Designing a helical minibinder against a bacterial archease domain

The site on this bacterial archease domain-containing protein poses a mixed chemical problem. A helix displays acidic side chains beside a tyrosine and a leucine, while neighbouring strands and loops add lysines, small nonpolar residues and a second tyrosine. A binder has to cover the nonpolar surface without burying charges that lack a partner.

Target sequence: MLKYKFLSHPADLKMRVWGKNQKELFINASRGMMAFLYSNCSKAGPLLKKPAKINLKAADIKALTVDWLSELLYLSDAKNICFDRFNFKKITAREIQAEVFGCPAKAQRDIKAVTYHGLEIKQTKTGWQAVILFDI

Starting binder, 68 residues: NEEEERERFERLIAYLYRLLEQEDIEAFEENIAEVREEALQFPAEYGEIIRLAIFRVRKEHLRRQRAQ

Computed backbone of the complex, before any changes:
Amino acid sequence: MLKYKFLSHPADLKMRVWGKNQKELFINASRGMMAFLYSNCSKAGPLLKKPAKINLKAADIKALTVDWLSELLYLSDAKNICFDRFNFKKITAREIQAEVFGCPAKAQRDIKAVTYHGLEIKQTKTGWQAVILFDI
Amino acid sequence: NEEEERERFERLIAYLYRLLEQEDIEAFEENIAEVREEALQFPAEYGEIIRLAIFRVRKEHLRRQRAQ
């Protein structure tokens, strides 16, 4: 099953994401975003032992998705880490409590923001699907 | 009423941008957390704008910290 795919867009980065449940959808979206930012995320050095903590509450799942990816994007820039492992202590439609792990890395590209434009998140017969537009 | 809500929104956005002057990173993030909580009280459309502004302010704050 394909986890994410970048779609054609005239100006920005558009990504379709799949997951068998909400947790897998969020993991796959995170990995797609990191794969754009970092050429060698999966080949980076040793995994840092100390996680970054993410605690979020949002009004709905669209807001939670944008907040989650925005926090990862911020922390990745702030710490120079490509995040590739995610431990969700809690994940609902409105709340995340998680620890996120990655390796030191230098971003090769930039994402200016995670946007609400054209944002879709839905449950399908085979799981979950999202379309996310990043301002680049 | 809608005018009072819009004025609250505008004051919150202005406050958010004034936080760029806060050099203490811990204090800055504590104030950001308060803005996030307040954003939950707004209608969704306003809330989306506030949350995107929070991200932009945090990124600019990070850029300023690095330029020192």
């Amino acid at each position: 099953m394909l986890k994410y795919k970048f779609l054609s867009h005239p100006a920005d980065l558009k990504m379709r994401v799949w997951g068998k449940n909400q947790k897998e959808l969020f993991i796959n979206a995170s990995r797609g975003m990191m794969a754009f930012l970092y050429s060698n995320c999966s080949k980076a050095g040793p995994l840092l032992k100390k996680p970054a903590k993410i605690n979020l509450k949002a009004a709905d799942i669209k807001a939670l998705t944008v907040d989650w990816l925005s926090e990862l994007l911020y922390l990745s820039d702030a710490k120079n880490i490509c995040f590739d492992r995610f431990n969700f202590k809690k994940i609902t439609a409105r709340e995340i409590q998680a620890e996120v792990f990655g390796c030191p890395a230098k971003a090769q590209r930039d994402i200016k923001a995670v946007t609400y434009h054209g944002l879709e998140i839905k449950q399908t017969k085979t799981g979950w699907q999202a379309v996310i537009l990043f301002d680049i | 009423n809608e005018e009072e809500e819009r004025e609250r929104f505008e004051r919150l956005i202005a406050y958010l941008y004034r936080l760029l002057e806060q050099e203490d990173i811990e204090a800055f993030e504590e104030n950001i957390a308060e803005v996030r909580e307040e954003a939950l009280q707004f209608p969704a459309e306003y809330g989306e704008i506030i949350r995107l502004a929070i991200f932009r302010v945090r990124k600019e704050h990070l850029r300023r910290q690095r330029a020192q």

All structures and outcomes here come from computation, and none was measured in an experiment. The binder initially meets the target through its second and third helices. Each mutant is made from the best design so far, called the parent, and is compared with it. Edits always refer to the binder.

1. E29A, in helix 2, ranks lower than the parent. The glutamate only grazes target Y74, and the alanine makes no steady contact. So small a change in contacts does not readily explain the result, and E29 stays.

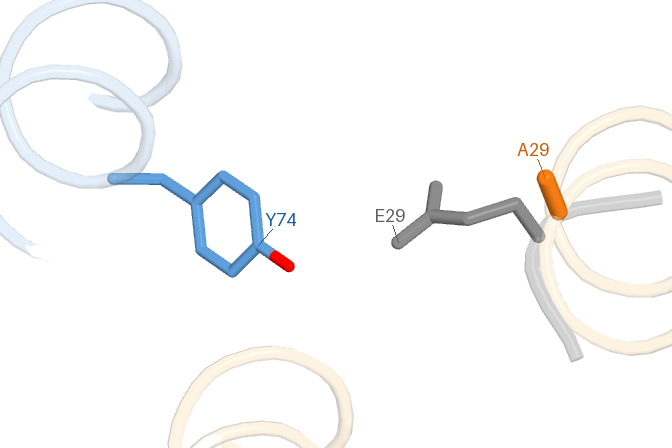
The E29A edit beside target Y74, with the old side chain in gray, the new one in orange and target residues in blue. Dashes in these pictures mark polar contacts in a single prediction; a bond that most other predictions lack is treated as absent in the text.

2. F55I, in helix 3, gives a far poorer predicted binder. The phenylalanine lies against target S70, L73, Y74 and A113, bridging the target's helix and a strand. With isoleucine, the binder cannot be placed with confidence. A shorter, branched side chain probably cannot span this patch as the flat ring does.

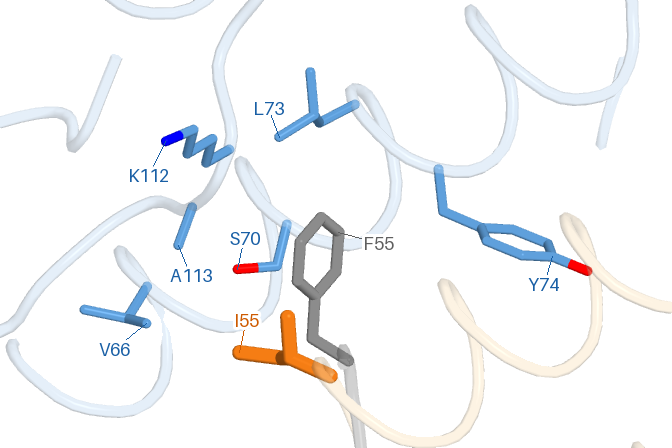
The F55I edit among target V66, S70, L73, Y74, K112 and A113.

3. L62F, further along helix 3, underperforms badly in silico. The leucine rests on target Y74, D77 and A78, whereas the mutant yields no reliable model of the complex. The larger, more rigid ring may fit this end of the target helix poorly.

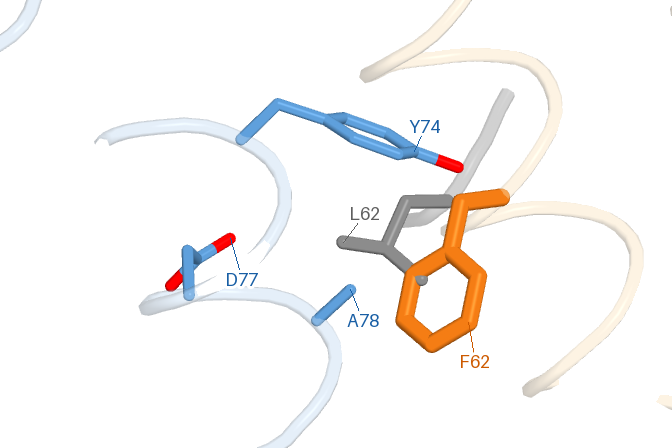
The L62F edit with target Y74, D77 and A78.

4. R58Q and R66Y, both in helix 3, together rank far lower. Q58 still packs against target Y74, but trades the salt bridge with E71 for a hydrogen bond. Y66 keeps the hydrogen bond to the backbone of target D77 while losing the arginine's packing and salt bridge there. Binder R36 gains contact with target L56. Removing two charge pairs from an acidic helix is a plausible cost, though their shares cannot be separated.

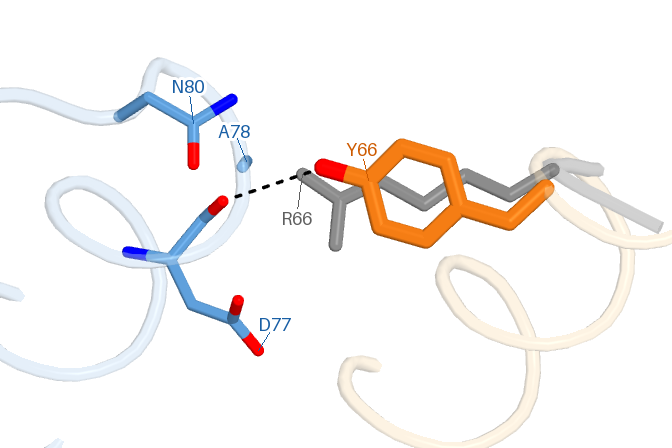
The R66Y edit near target D77, A78 and N80.

5. E48D with R58K, again in helix 3, ranks about level with the parent. D48 stays against target Y116 and forms a hydrogen bond to it, while binder R51 loses its own. K58 reproduces the arginine's contacts with target E71 and Y74, and binder R36 adds contacts with L56 and D67. Both edits conserve charge, which may explain the even result. Neither is kept.

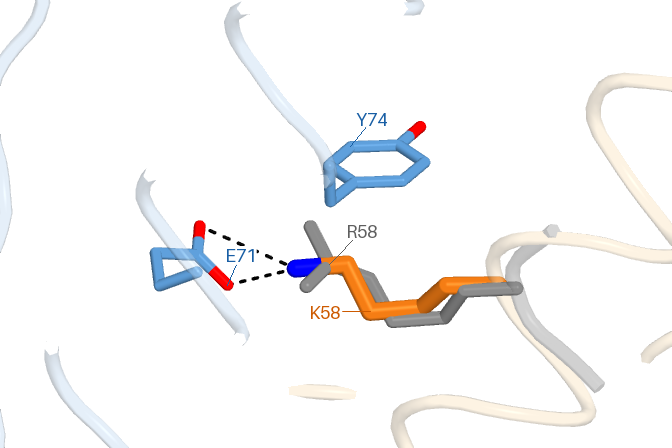
The R58K edit facing target E71 and Y74.

6. E48R, early in helix 3, outperforms the parent in silico. Like the glutamate, the arginine packs against target Y116, but it also forms a salt bridge with D60. Reversing the charge appears to turn this acidic loop residue into a partner, outweighing the loss of binder R51's hydrogen bond to Y116. This mutant becomes the parent.

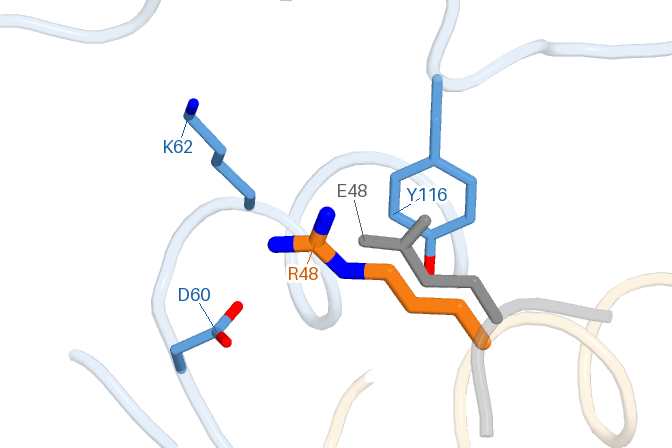
The E48R edit with target D60, K62 and Y116.

7. L52V, one helical turn along, is a poorer predicted binder. Both side chains touch target Y116, but the shorter valine probably covers the ring less well. Binder R48 also comes close to target K62, bringing two positive charges together. L52 stays.

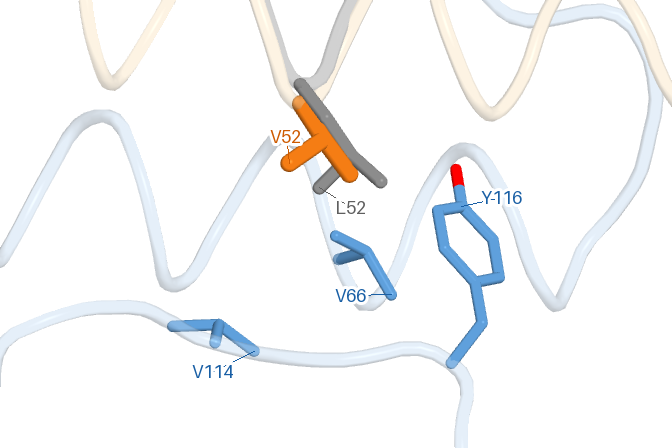
The L52V edit beside target V66, V114 and Y116.

8. R51E with L62F, both in helix 3, falls far lower in the ranking. E51 replaces a salt bridge to target D67 with a close approach of two acids. F62 retains only A78 of the leucine's target partners. Binder K59 loses its contacts with Y74 and D77, and R66 its hydrogen bond to the D77 backbone. Repulsion probably hurts, but L62F was already damaging alone, so the cost of R51E is uncertain.

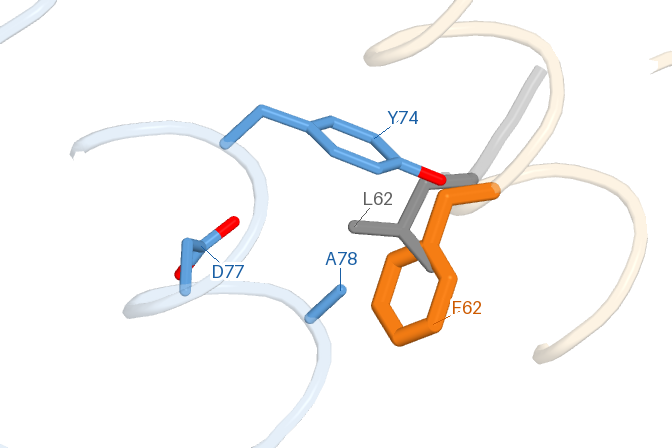
The L62F edit shown against target Y74, D77 and A78.

9. F55H and K59L, a turn apart in helix 3, underperform in silico. H55 hydrogen-bonds to target D67 and still touches S70, but leaves L73, Y74 and A113. L59 gives up Y74 and the D77 salt bridge to pack against target L73, D77 and K112. Binder R56 gains target A113 and D135, and R63 gains D77, while R36 and L40 lose their hold on E71, K57 and A58. The new contacts apparently do not make up for the old, and the pair is dropped.

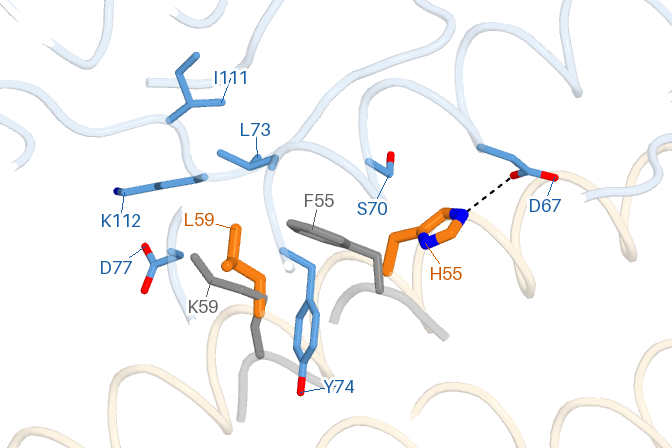
The F55H and K59L edits among target D67, S70, L73, Y74, D77 and K112.

10. R18G in helix 1 with K59M in helix 3 makes a poorer predicted binder. Position 18 has no steady target contact before or after. M59 packs against target Y74 and D77 without the lysine's salt bridge. Binder F55 loses Y74, while R51 gains target A58 and the K57 backbone. Glycine might destabilize helix 1, or the altered contacts might be responsible; this pair cannot distinguish the two.

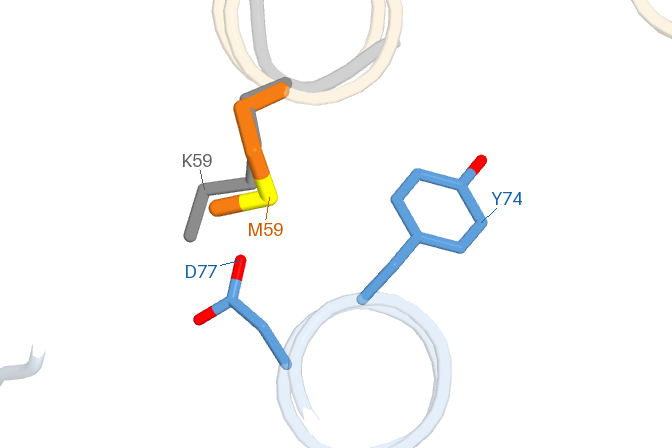
The K59M edit next to target Y74 and D77.

11. R36I in helix 2 with R58Q in helix 3 ranks far below the parent. Both arginines form salt bridges with target E71, and neither replacement keeps a steady target contact. The binder shifts, separating its L40 from target A58, R51 from its salt bridge with D67, and K59 from Y74. This suggests that E71 needs at least one positive partner to hold the binder in register.

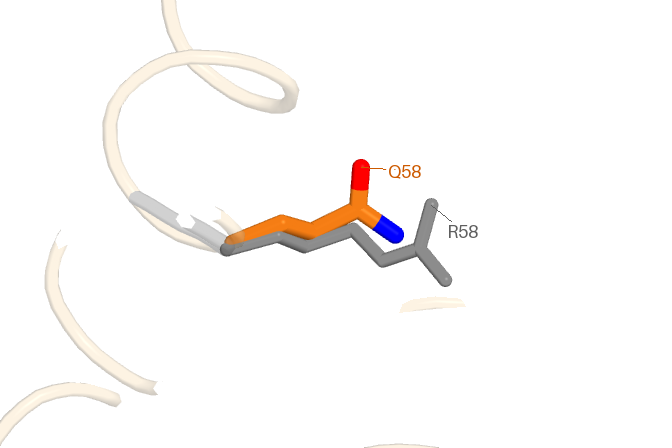
The R58Q edit, with the old binder laid onto the new pose and no target residue close enough to draw.

12. F55Y with R66Q, both in helix 3, is a much poorer predicted binder. Y55 preserves the ring's contacts with target S70, L73, Y74 and A113. Q66 only brushes D77 and A78, losing the salt bridge and backbone hydrogen bond, and binder L62 also parts from D77. The visible losses point toward position 66, although burying the tyrosine hydroxyl could carry its own cost.

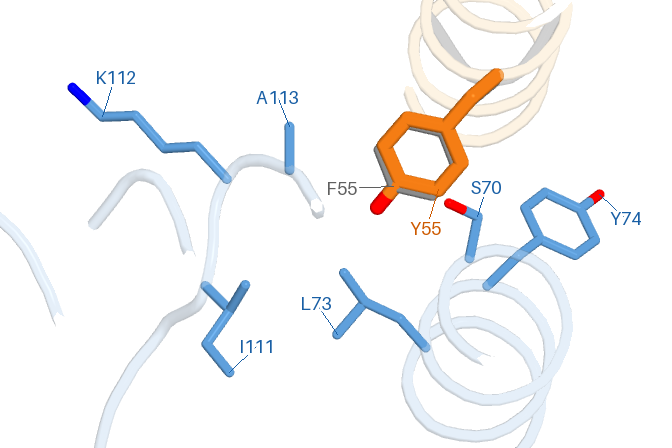
The F55Y edit among target S70, L73, Y74, I111, K112 and A113.

13. G47Q with R58Q, both in helix 3, ranks higher than the parent. Q47 lightly touches target A59, where glycine made no steady contact, and may also stabilize the helix. Q58 keeps Y74 and hydrogen-bonds to E71, whose salt bridge with binder R36 survives. R36 gains target L56 and R51 bonds to the K57 backbone, while L40 leaves A58 and K59 leaves Y74. Glutamine at 58 thus seems acceptable with R36 and R66 both present. Neither edit can be credited alone, and both carry forward.

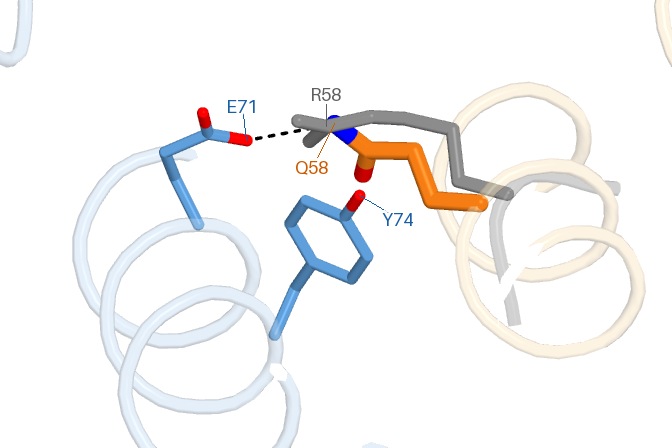
The R58Q edit facing target E71 and Y74.

14. R51G with K59M, in the same helix, is a better predicted binder. G51 barely reaches target D67, giving up the salt bridge there and the hydrogen bond to the K57 backbone. M59 exchanges its predecessor's D77 salt bridge for packing against Y74 and D77. Binder Q47 now hydrogen-bonds to the backbone of target A59. Removing the bulky arginine may let the helix settle closer while methionine covers the tyrosine. K59M was also part of the lower-ranked mutant 10, so its value may depend on context. Both edits enter the parent.

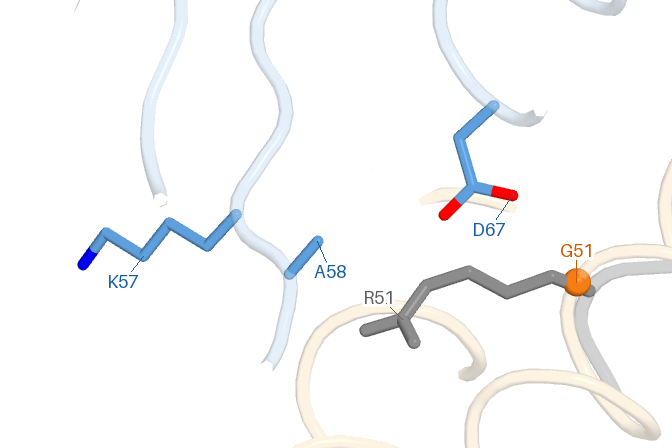
The R51G edit near target K57, A58 and D67.

15. L62V, late in helix 3, performs about the same in silico. The leucine touches target D77 and A78 in this parent, and the valine touches Y74 and A78. Binder Q47 loses its hydrogen bond to A59. A smaller aliphatic side chain seems tolerable here but brings no gain, so L62 stays.

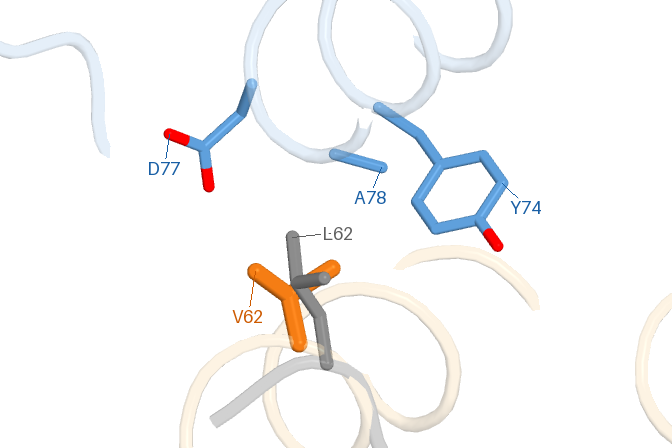
The L62V edit with target Y74, D77 and A78.

16. L40Q in helix 2 with Q58M in helix 3 underperforms by a wide margin in silico. In the parent, L40 packs against target K57, and Q58 contacts Y74 and hydrogen-bonds to E71. The mutant has no dependable binding orientation. Making a nonpolar contact polar and removing a hydrogen-bond donor beside an acid could each contribute.

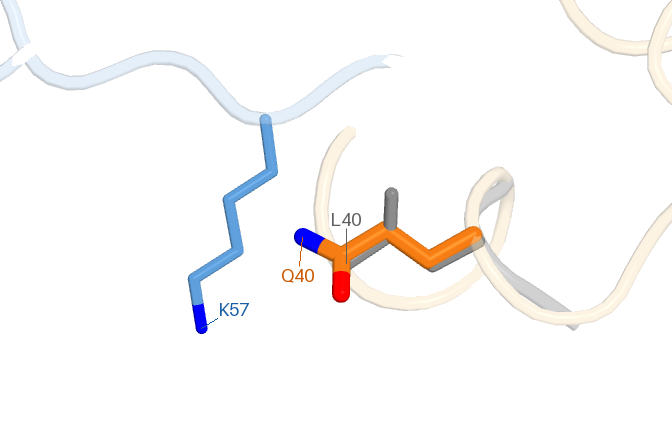
The L40Q edit near target K57, with the mutant laid onto the parent's pose.

17. Q47R and R66K, at opposite ends of helix 3, rank far lower. The parent's Q47 bonds to the backbone of target A59, and R66 engages both the backbone and carboxylate of D77. The mutant's placement is too uncertain to assign contacts. Lysine retains the charge but may not match arginine's reach and spread of hydrogen-bond donors; R47 could equally be the problem.

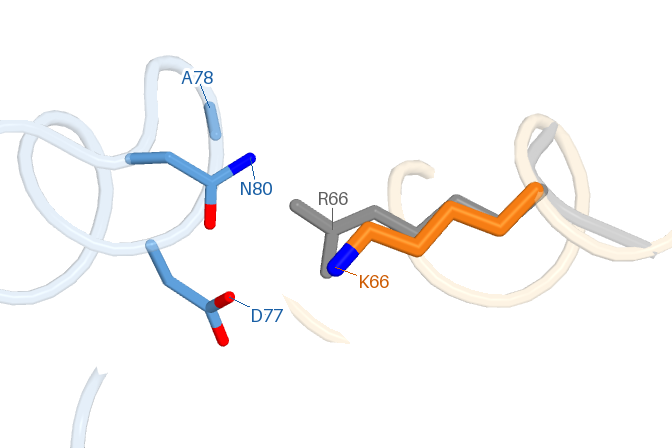
The R66K edit near target D77, A78 and N80, with the mutant laid onto the parent's pose.

18. R48F with R66N, also in helix 3, yields a far poorer predicted binder. The parent's arginines pair with target D60 and D77, and R48 also lies against Y116. No trustworthy complex emerges for the mutant. Neither replacement can form a salt bridge, so both ends of the helix probably lose an anchor.

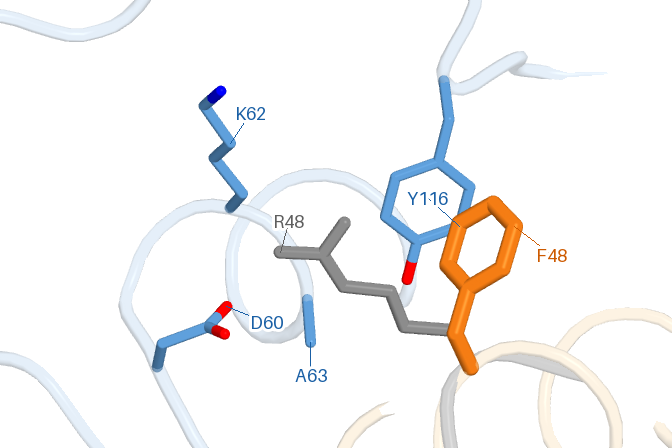
The R48F edit near target D60, K62, A63 and Y116, with the mutant laid onto the parent's pose.

The best design overall is mutant 14, carrying G47Q, E48R, R51G, R58Q and K59M. It ranks far higher than the starting binder, and its interface is predicted with confidence.

Final sequence: NEEEERERFERLIAYLYRLLEQEDIEAFEENIAEVREEALQFPAEYQRIIGLAIFRVQMEHLRRQRAQ

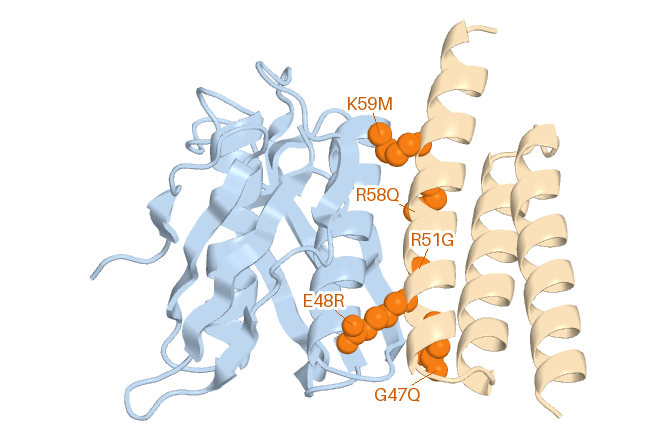
The whole final complex, with the target in pale blue, the binder in pale orange and side chains that differ from the start as orange spheres.

Against this target, the predictions favor a nonpolar centre flanked by arginines. Binder F55 supplies the central ring, covering target S70, L73, Y74, K112 and A113. Around it, L52 meets Y116, L40 meets K57, and leucine or valine at 62 rests on A78. Binder R48, R36 and R66 pair with target D60, E71 and D77 respectively. E48R is the only gain isolated to one edit, and every mutant replacing R66 ranks far lower, though always with a second edit.

More salt bridges are not automatically favored. The best design uses Q47 to bond to the target's A59 backbone, Q58 to bond to E71, M59 to cover Y74, and glycine at 51, although these choices are supported only in pairs. The predictions argue against isoleucine at 55, phenylalanine at 62, valine at 52 and alanine at 29 and, less directly, against placing an acid opposite target D67 or leaving E71 without a positive partner.